# Mutating a minibinder against a Lishizhenia Hpt domain

The site on this Hpt domain-containing protein from Lishizhenia posed a mixed chemical problem. Its largely helical surface interspersed methionines and aromatic rings with lysines, polar groups and glycines, so a binder had to cover nonpolar patches without stranding polar neighbours.

Target sequence: MEIDEKIASQYTPTVFHKALTMFVESNKELVKGLQANDEDEEFKTLHKLKGGANMLGLKQIGKYIELAEADPLNKAHIEAIRTEFENIVAYSLQNSPS

Starting 86-residue minibinder: MDLADVLANLILSASSDEVIAAGIIGFMQGRDDAEKFIRKLEKSKDPKDRKVGEELKEALEEVDEEYDTEAIREMLFKALKEKREQ

Here is the predicted structure of the unmutated complex.
């Protein structure tokens, strides 16, 4: 997982963490349901994920999302998104304030 | 005043960091998510957040042609910097 520090530094640490948590919670079920097909609903999910990822500077998942948009039947891109999302989830839990 | 600037400053005027973060993510994830955020604010128990929701709704209705996510993101970063430096 790679966070663009130029983007992350635009936030206070508290706002960044709450935004990251919101990104995870709002997309958790959508990522589970993501499939390698070229249907409009899958593109809407990818576009939504890209918007949140870009705002948080989540570079790795952003690259996989763009690959999936360009090659929507490729299961490897969808699996890369899912795996990287789990890395983001783990990161958000590790950095959760007590 | 630029509409993206108005939207960004309204989002950052919300009652708490949690609501601000929800607005940032909602608006960056597309118009549908932005509208869901607005509806949640309109039902908030906090009158400050209800007013923010009303103003966001009015401002967003003027963005009927294109939802310019990049412009909003730029203005959000500008507003975040200003809040940080206060």
């Amino acid at each position: 997982m790679e966070i663009d520090e130029k983007i992350a530094s635009q936030y206070t640490p508290t706002v960044f963490h709450k935004a990251l948590t919101m990104f995870v919670e709002s997309n958790k079920e959508l990522v589970k349901g993501l499939q390698a097909n070229d249907e409009d609903e899958e593109f809407k999910t990818l576009h939504k994920l890209k918007g949140g990822a870009n705002m948080l500077g989540l570079k790795q998942i952003g690259k996989y999302i763009e690959l999936a948009e360009a090659d929507p039947l490729n299961k490897a891109h969808i699996e890369a998104i899912r795996t990287e999302f789990e890395n983001i989830v783990a990161y958000s839990l590790q950095n959760s304030p007590s | 005043m630029d509409l993206a600037d108005v939207l960004a400053n309204l989002i950052l005027s919300a009652s708490s960091d949690e609501v601000i973060a929800a607005g940032i993510i909602g608006f960056m994830q597309g118009r549908d998510d932005a509208e869901k955020f607005i509806r949640k604010l309109e039902k908030s128990k906090d009158p400050k957040d209800r007013k923010v929701g009303e103003e966001l709704k009015e401002a967003l209705e003027e963005v009927d042609e294109e939802y310019d996510t990049e412009a909003i993101r730029e203005m959000l970063f500008k507003a975040l910097k200003e809040k940080r430096e206060q």

All structures and binding effects came from computation, not measurement. Each trial mutated the current lead, initially the starting design, and only variants that surpassed it were carried forward.

## Trial 1: I25Y and Q29W

Judged against the current lead, the I25Y/Q29W variant's predicted hold on the target was much looser. In binder helix 2, Tyr25 left the target's Ala19 and Leu56 and hydrogen-bonded to Ser26 and Asn27, while Trp29 lost Gln29's bonds to that same pair. Two bulky rings may have fitted poorly here.

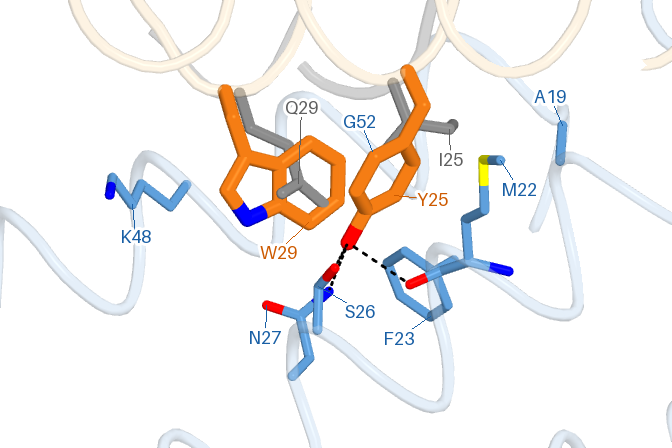
I25Y and Q29W near target Met22, Ser26 and Asn27, with old side chains gray, new ones orange and target residues blue. The close-ups each come from a single predicted structure, whose polar contacts are dashed; the text follows the consensus of the predictions, so the two can differ.

## Trial 2: E18M and L76E

Where E18M and L76E were made, predicted affinity fell sharply, and no reliable pose emerged. Binder Glu18 had rested against target Lys18, and Leu76, in helix 5, against target Met55. Placing a carboxylate beside methionine was plausibly costly.

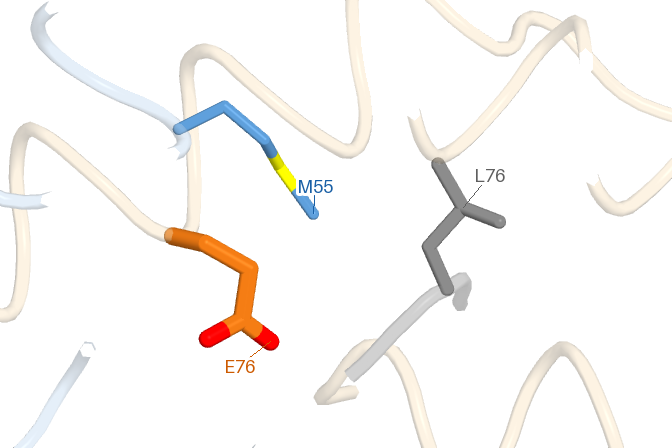
L76E beside target Met55, with the variant laid onto the earlier pose.

## Trial 3: I25F and M28F

The predicted affinity of the I25F/M28F variant came out far behind the current lead's. Binder Phe25 traded the target's Ala19 and Leu56 for Phe23 and Ser26, while Phe28 still met Met55. Binder Gln29 lost its bond to target Ser26, suggesting that the rings disturbed their neighbours.

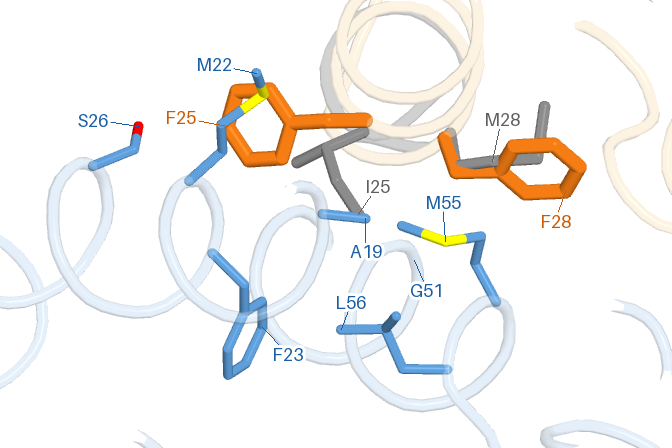
I25F and M28F near target Met22, Phe23 and Met55.

## Trial 4: M28A and L76F

Judged against the current lead, the M28A/L76F variant's modelled hold was firmer, and it became the lead. Both positions still touched target Met55, while binder Ala21 and Ala22 gained target Met22, and binder Ile24 gained target Tyr11. Shrinking one side chain while enlarging the other may have seated helix 2 better, and aromatic rings pack well against methionine sulfur. Neither mutation was tested alone.

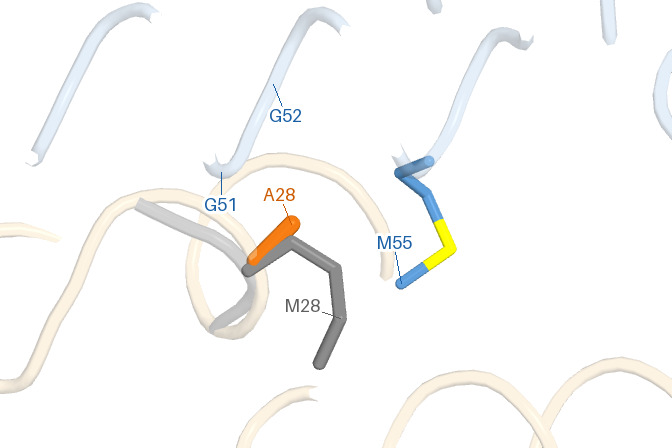
M28A beside target Gly51, Gly52 and Met55.

## Trial 5: A21E and R73K

With A21E and R73K, predicted affinity dropped steeply, and the complex could not be placed with confidence. Binder Ala21 had nestled among target Lys18, Ala19 and Met22, and binder Arg73 had lain against target Met55. Glutamate was perhaps too large and polar for the alanine's niche.

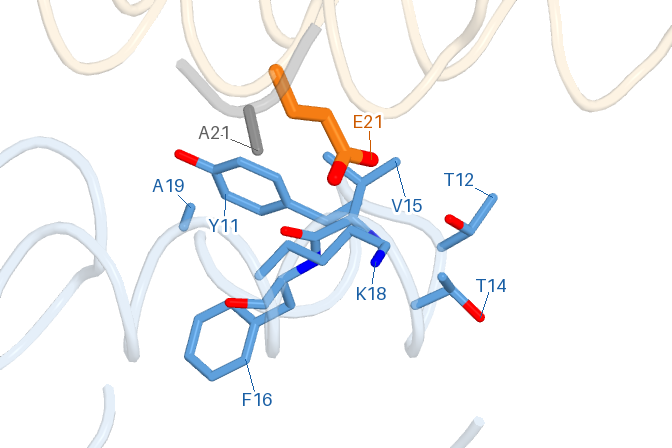
A21E near target Val15, Lys18 and Ala19, with the variant laid onto the earlier pose.

## Trial 6: I24M and Q29Y

The I24M/Q29Y variant's computed affinity came out far behind the current lead's. Binder Met24 kept the target's Tyr11 and Met55, and Tyr29 kept the hydrogen bonds to Ser26 and Asn27. Binder Asp33 and Leu80 lost packing against target Lys48 and Tyr11, respectively, but the contacts hardly explained so large a decline.

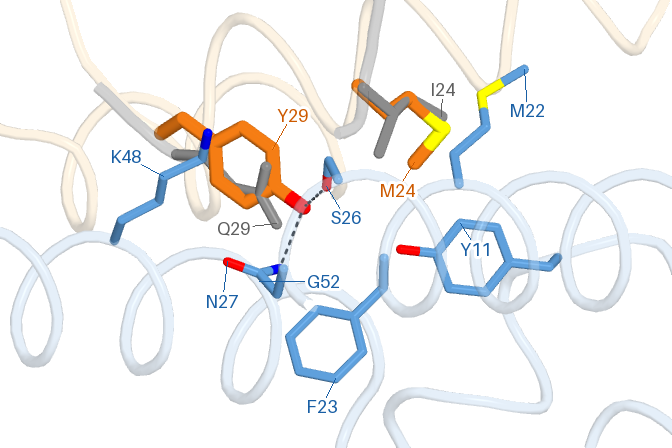
Q29Y and I24M near target Tyr11, Ser26 and Asn27.

## Trial 7: D5E and F77Y

Against the current lead, the D5E/F77Y variant's predicted hold was far looser. Binder position 5, in helix 1, made no stable target contact either way. Tyr77 retained the target's Ile7 and Gln10 but lost Tyr11 and Met55, suggesting that a hydroxyl did not suit this largely nonpolar patch.

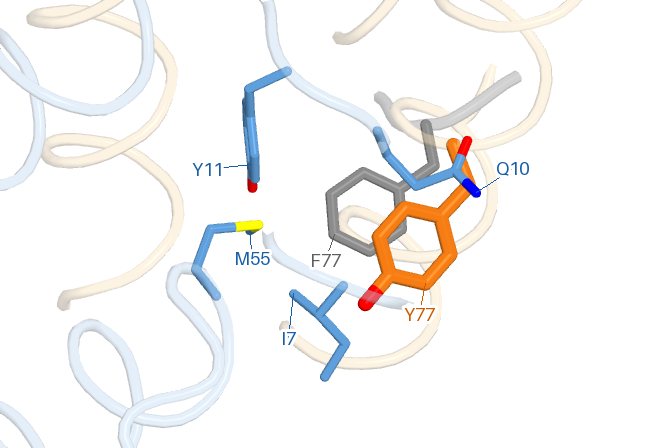
F77Y among target Ile7, Gln10, Tyr11 and Met55.

## Trial 8: I24L and A28I

Where I24L and A28I were made, modelled affinity fell markedly. Binder Leu24 lost target Tyr11, while Ile28 reached target Gly51 as well as Met55. Glycine lets a partner helix approach closely, so a branched side chain there may have acted as a wedge.

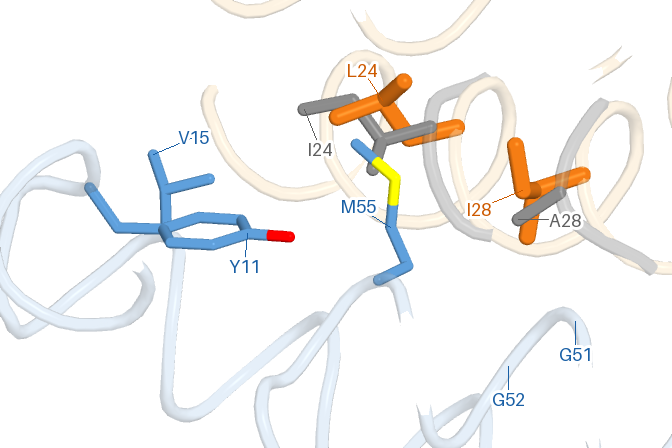
A28I and I24L near target Tyr11, Gly51 and Met55.

## Trial 9: A28I and R73V

The expected affinity of the A28I/R73V variant came out well behind the current lead's. Binder Ile28 again reached target Gly51, and Val73 touched target Asn54 and Met55. Binder Glu70 gained a salt bridge to target Lys50, but Gln29, Asp33 and Leu80 on the binder each lost packing, again consistent with crowding at position 28.

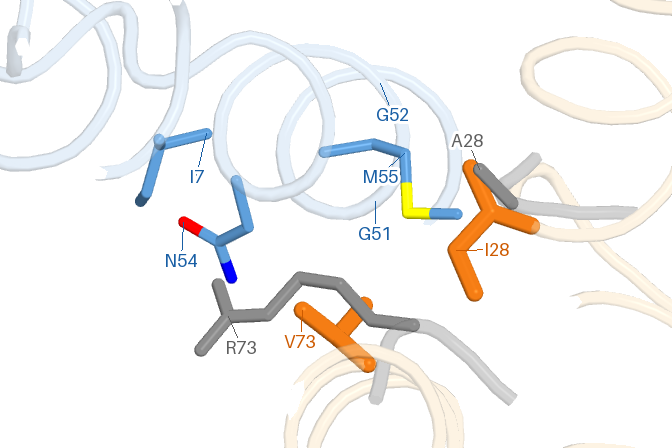
A28I and R73V near target Gly51, Asn54 and Met55.

## Trial 10: Q29W and D33Q

Judged against the current lead, the Q29W/D33Q variant's predicted hold was much looser, with no dependable pose. The mutations removed the amide that bonded to target Ser26 and Asn27 and the helix 3 carboxylate that paired with target Lys48. Together they probably left this polar patch poorly matched.

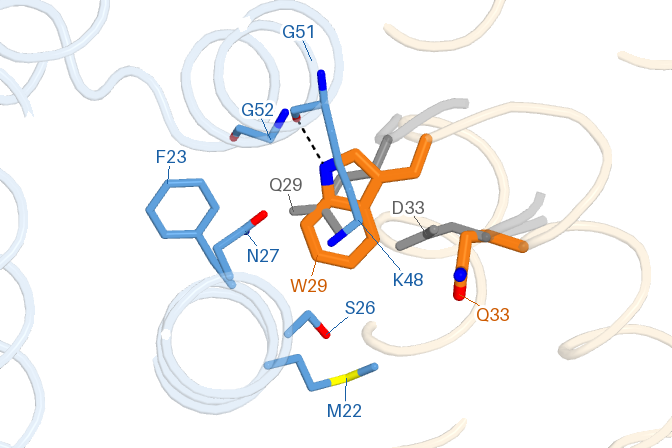
Q29W and D33Q near target Ser26, Asn27 and Lys48.

## Trial 11: D17N and Q29E

With D17N and Q29E, predicted affinity slipped. Binder Asn17 kept the target's Thr14, Val15 and Lys18 but carried no charge to complement that lysine. Binder Glu29 preserved the hydrogen bonds and added a salt bridge to target Lys48, yet lost Gly52. Exposed salt bridges often barely repay the cost of shedding water.

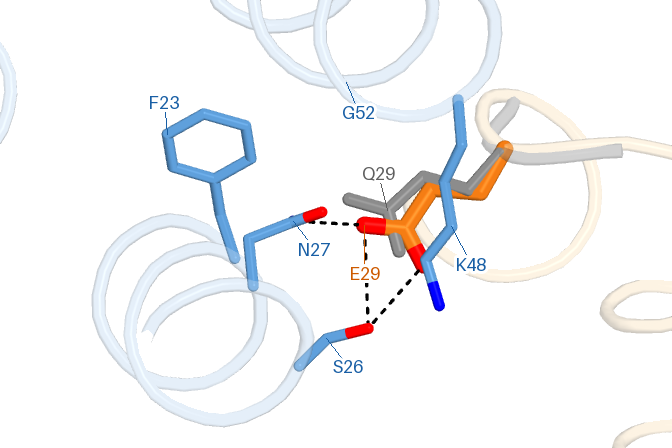
Q29E near target Ser26, Asn27, Lys48 and Gly52.

## Trial 12: D17Q and R73K

The D17Q/R73K variant's computed affinity came out behind the current lead's. Both binder residues kept their partners, so contacts did not explain the loss, although position 17 had again given up its charge near target Lys18. That R73K allowed a pose here pointed to A21E as the likelier disruption in trial 5.

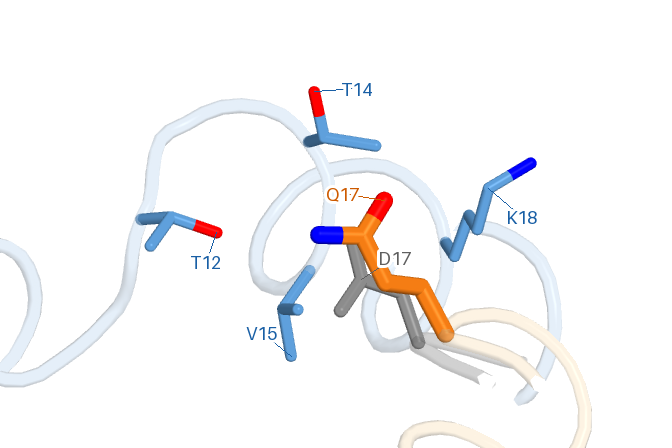
D17Q near target Thr14, Val15 and Lys18.

## Trial 13: I25K and Q29E

Against the current lead, the I25K/Q29E variant's modelled hold was far looser. Binder Lys25 exchanged the target's Ala19 and Leu56 for Met22 and brought a positive charge near Lys48. Binder Glu29 paired with that lysine but lost the bond to target Ser26. Lost nonpolar packing and repulsion probably deepened the decline relative to trial 11.

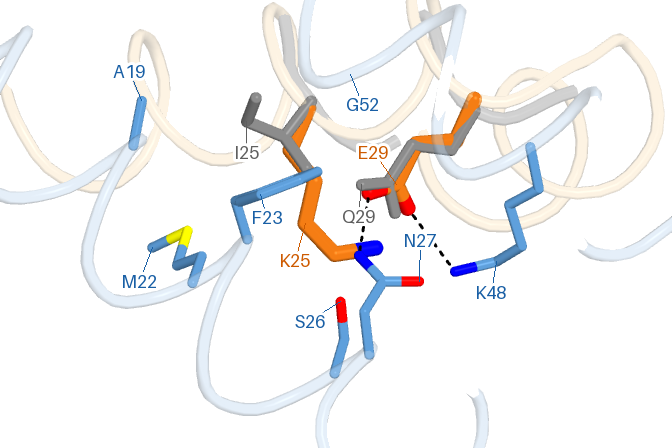
Q29E and I25K near target Ala19, Met22 and Lys48.

## Trial 14: R73S and L80H

Where R73S and L80H were made, predicted affinity fell sharply. Binder Ser73 only grazed target Gly51 and Met55, and His80 swapped packing against target Tyr11 for a bond to the Gln10 backbone. Helix 5 apparently gave up more nonpolar cover than that bond could replace.

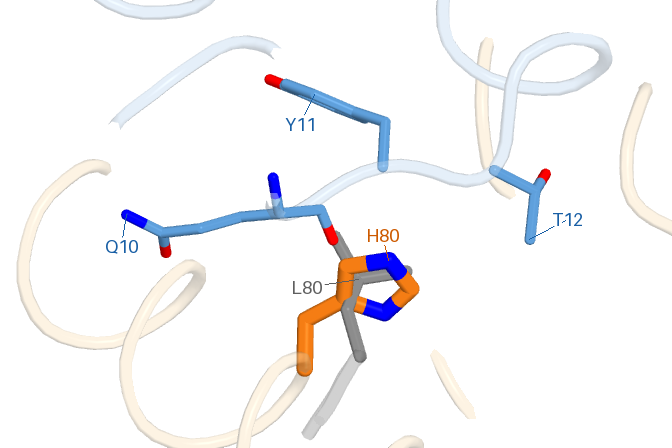
L80H near target Gln10 and Tyr11.

## Trial 15: F76M and R84Y

The predicted affinity of the F76M/R84Y variant came out behind the current lead's. Binder Met76 still met target Met55, but without a rigid ring. Binder Tyr84 touched target Thr12, abandoning the arginine's packing and backbone bond at Gln10. Either loss could have contributed.

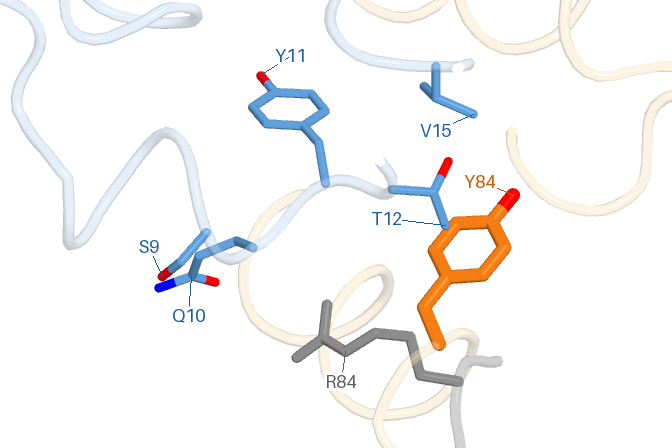
R84Y near target Gln10 and Thr12.

## Trial 16: E54K and T69E

Judged against the current lead, the E54K/T69E variant's predicted hold was firmer, and it became the lead. Binder position 54, in helix 4, stayed clear of the target. In helix 5, Thr69 had made no stable contact, whereas the longer Glu69 packed against target His47 and hydrogen-bonded to it. This carboxylate–imidazole pairing was the likelier source of the gain, though it was not isolated.

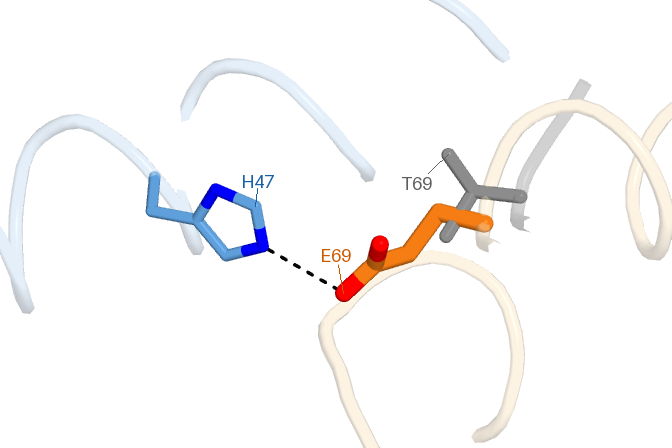
T69E beside target His47.

## Trial 17: A21G and R84Q

With A21G and R84Q, computed affinity dropped steeply. Binder Gln84 bonded to the target backbone at both Ser9 and Gln10, but Gly21 lost target Met22 and merely brushed Val15, Lys18 and Ala19. Removing the methyl group probably left a gap and made helix 2 less stable.

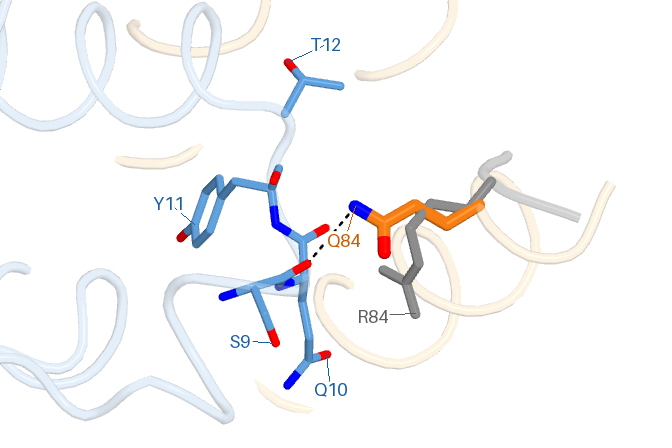
R84Q near target Ser9 and Gln10.

## Trial 18: I24M and R73T

The I24M/R73T variant's predicted affinity came out far behind the current lead's. Binder Met24 kept its partners, Thr73 retained target Met55 but lost Asn54, and binder Leu80 again left target Tyr11. Flexible methionine and short threonine may have fitted less snugly than the residues they replaced.

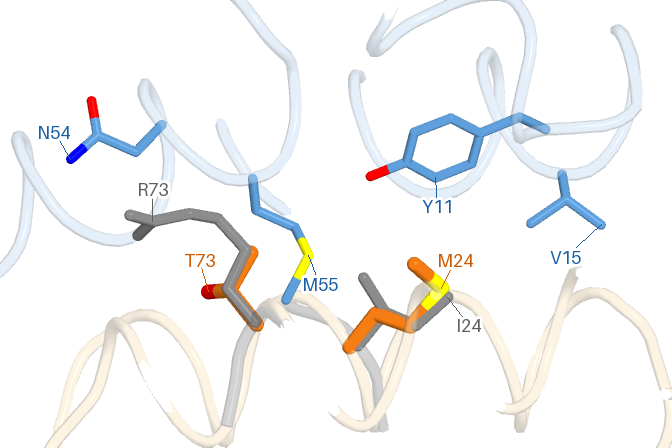
I24M and R73T near target Tyr11, Asn54 and Met55.

## The final design and what the target wants

The best design came from trial 16 and carried M28A, E54K, T69E and L76F. It was predicted to bind more tightly than the starting design, with a confidently modelled interface.

Final sequence: MDLADVLANLILSASSDEVIAAGIIGFAQGRDDAEKFIRKLEKSKDPKDRKVGKELKEALEEVDEEYDEEAIREMFFKALKEKREQ

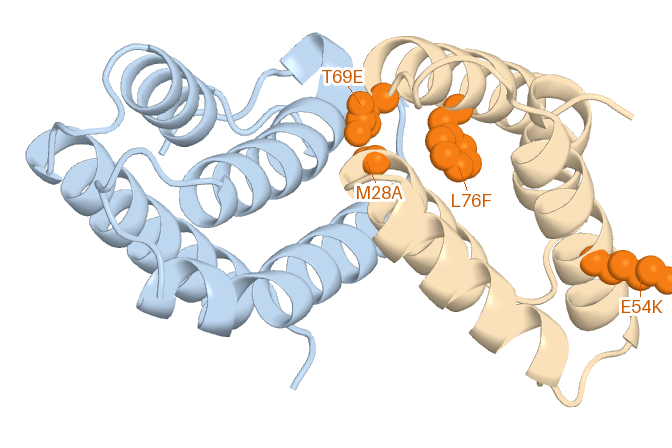
The final complex, with the target pale blue, the binder pale orange and side chains that differ from the start as orange spheres.

The predictions favored a nonpolar core from binder helices 2 and 5. Ile24, Ala28, Phe76, Phe77 and the long Arg73 side chain surrounded target Met55, while binder Ile24, Phe77 and Leu80 covered target Tyr11. Alanine suited binder positions 21 and 28, and isoleucine suited position 25, facing target Ala19 and Leu56.

Around this core, they favored matched polar groups: binder Asp17 near target Lys18, a neutral Gln29 for target Ser26 and Asn27, Asp33 for target Lys48, Glu69 for target His47, and Arg84 for the target's Gln10 backbone.

They disfavored rings at binder positions 25 and 29, bulk at 28, charge at 21, 25 or 76, glycine at 21, a hydroxyl at 77, and replacement of Ile24 or Arg73. Because mutations were always paired, these preferences remained inferences.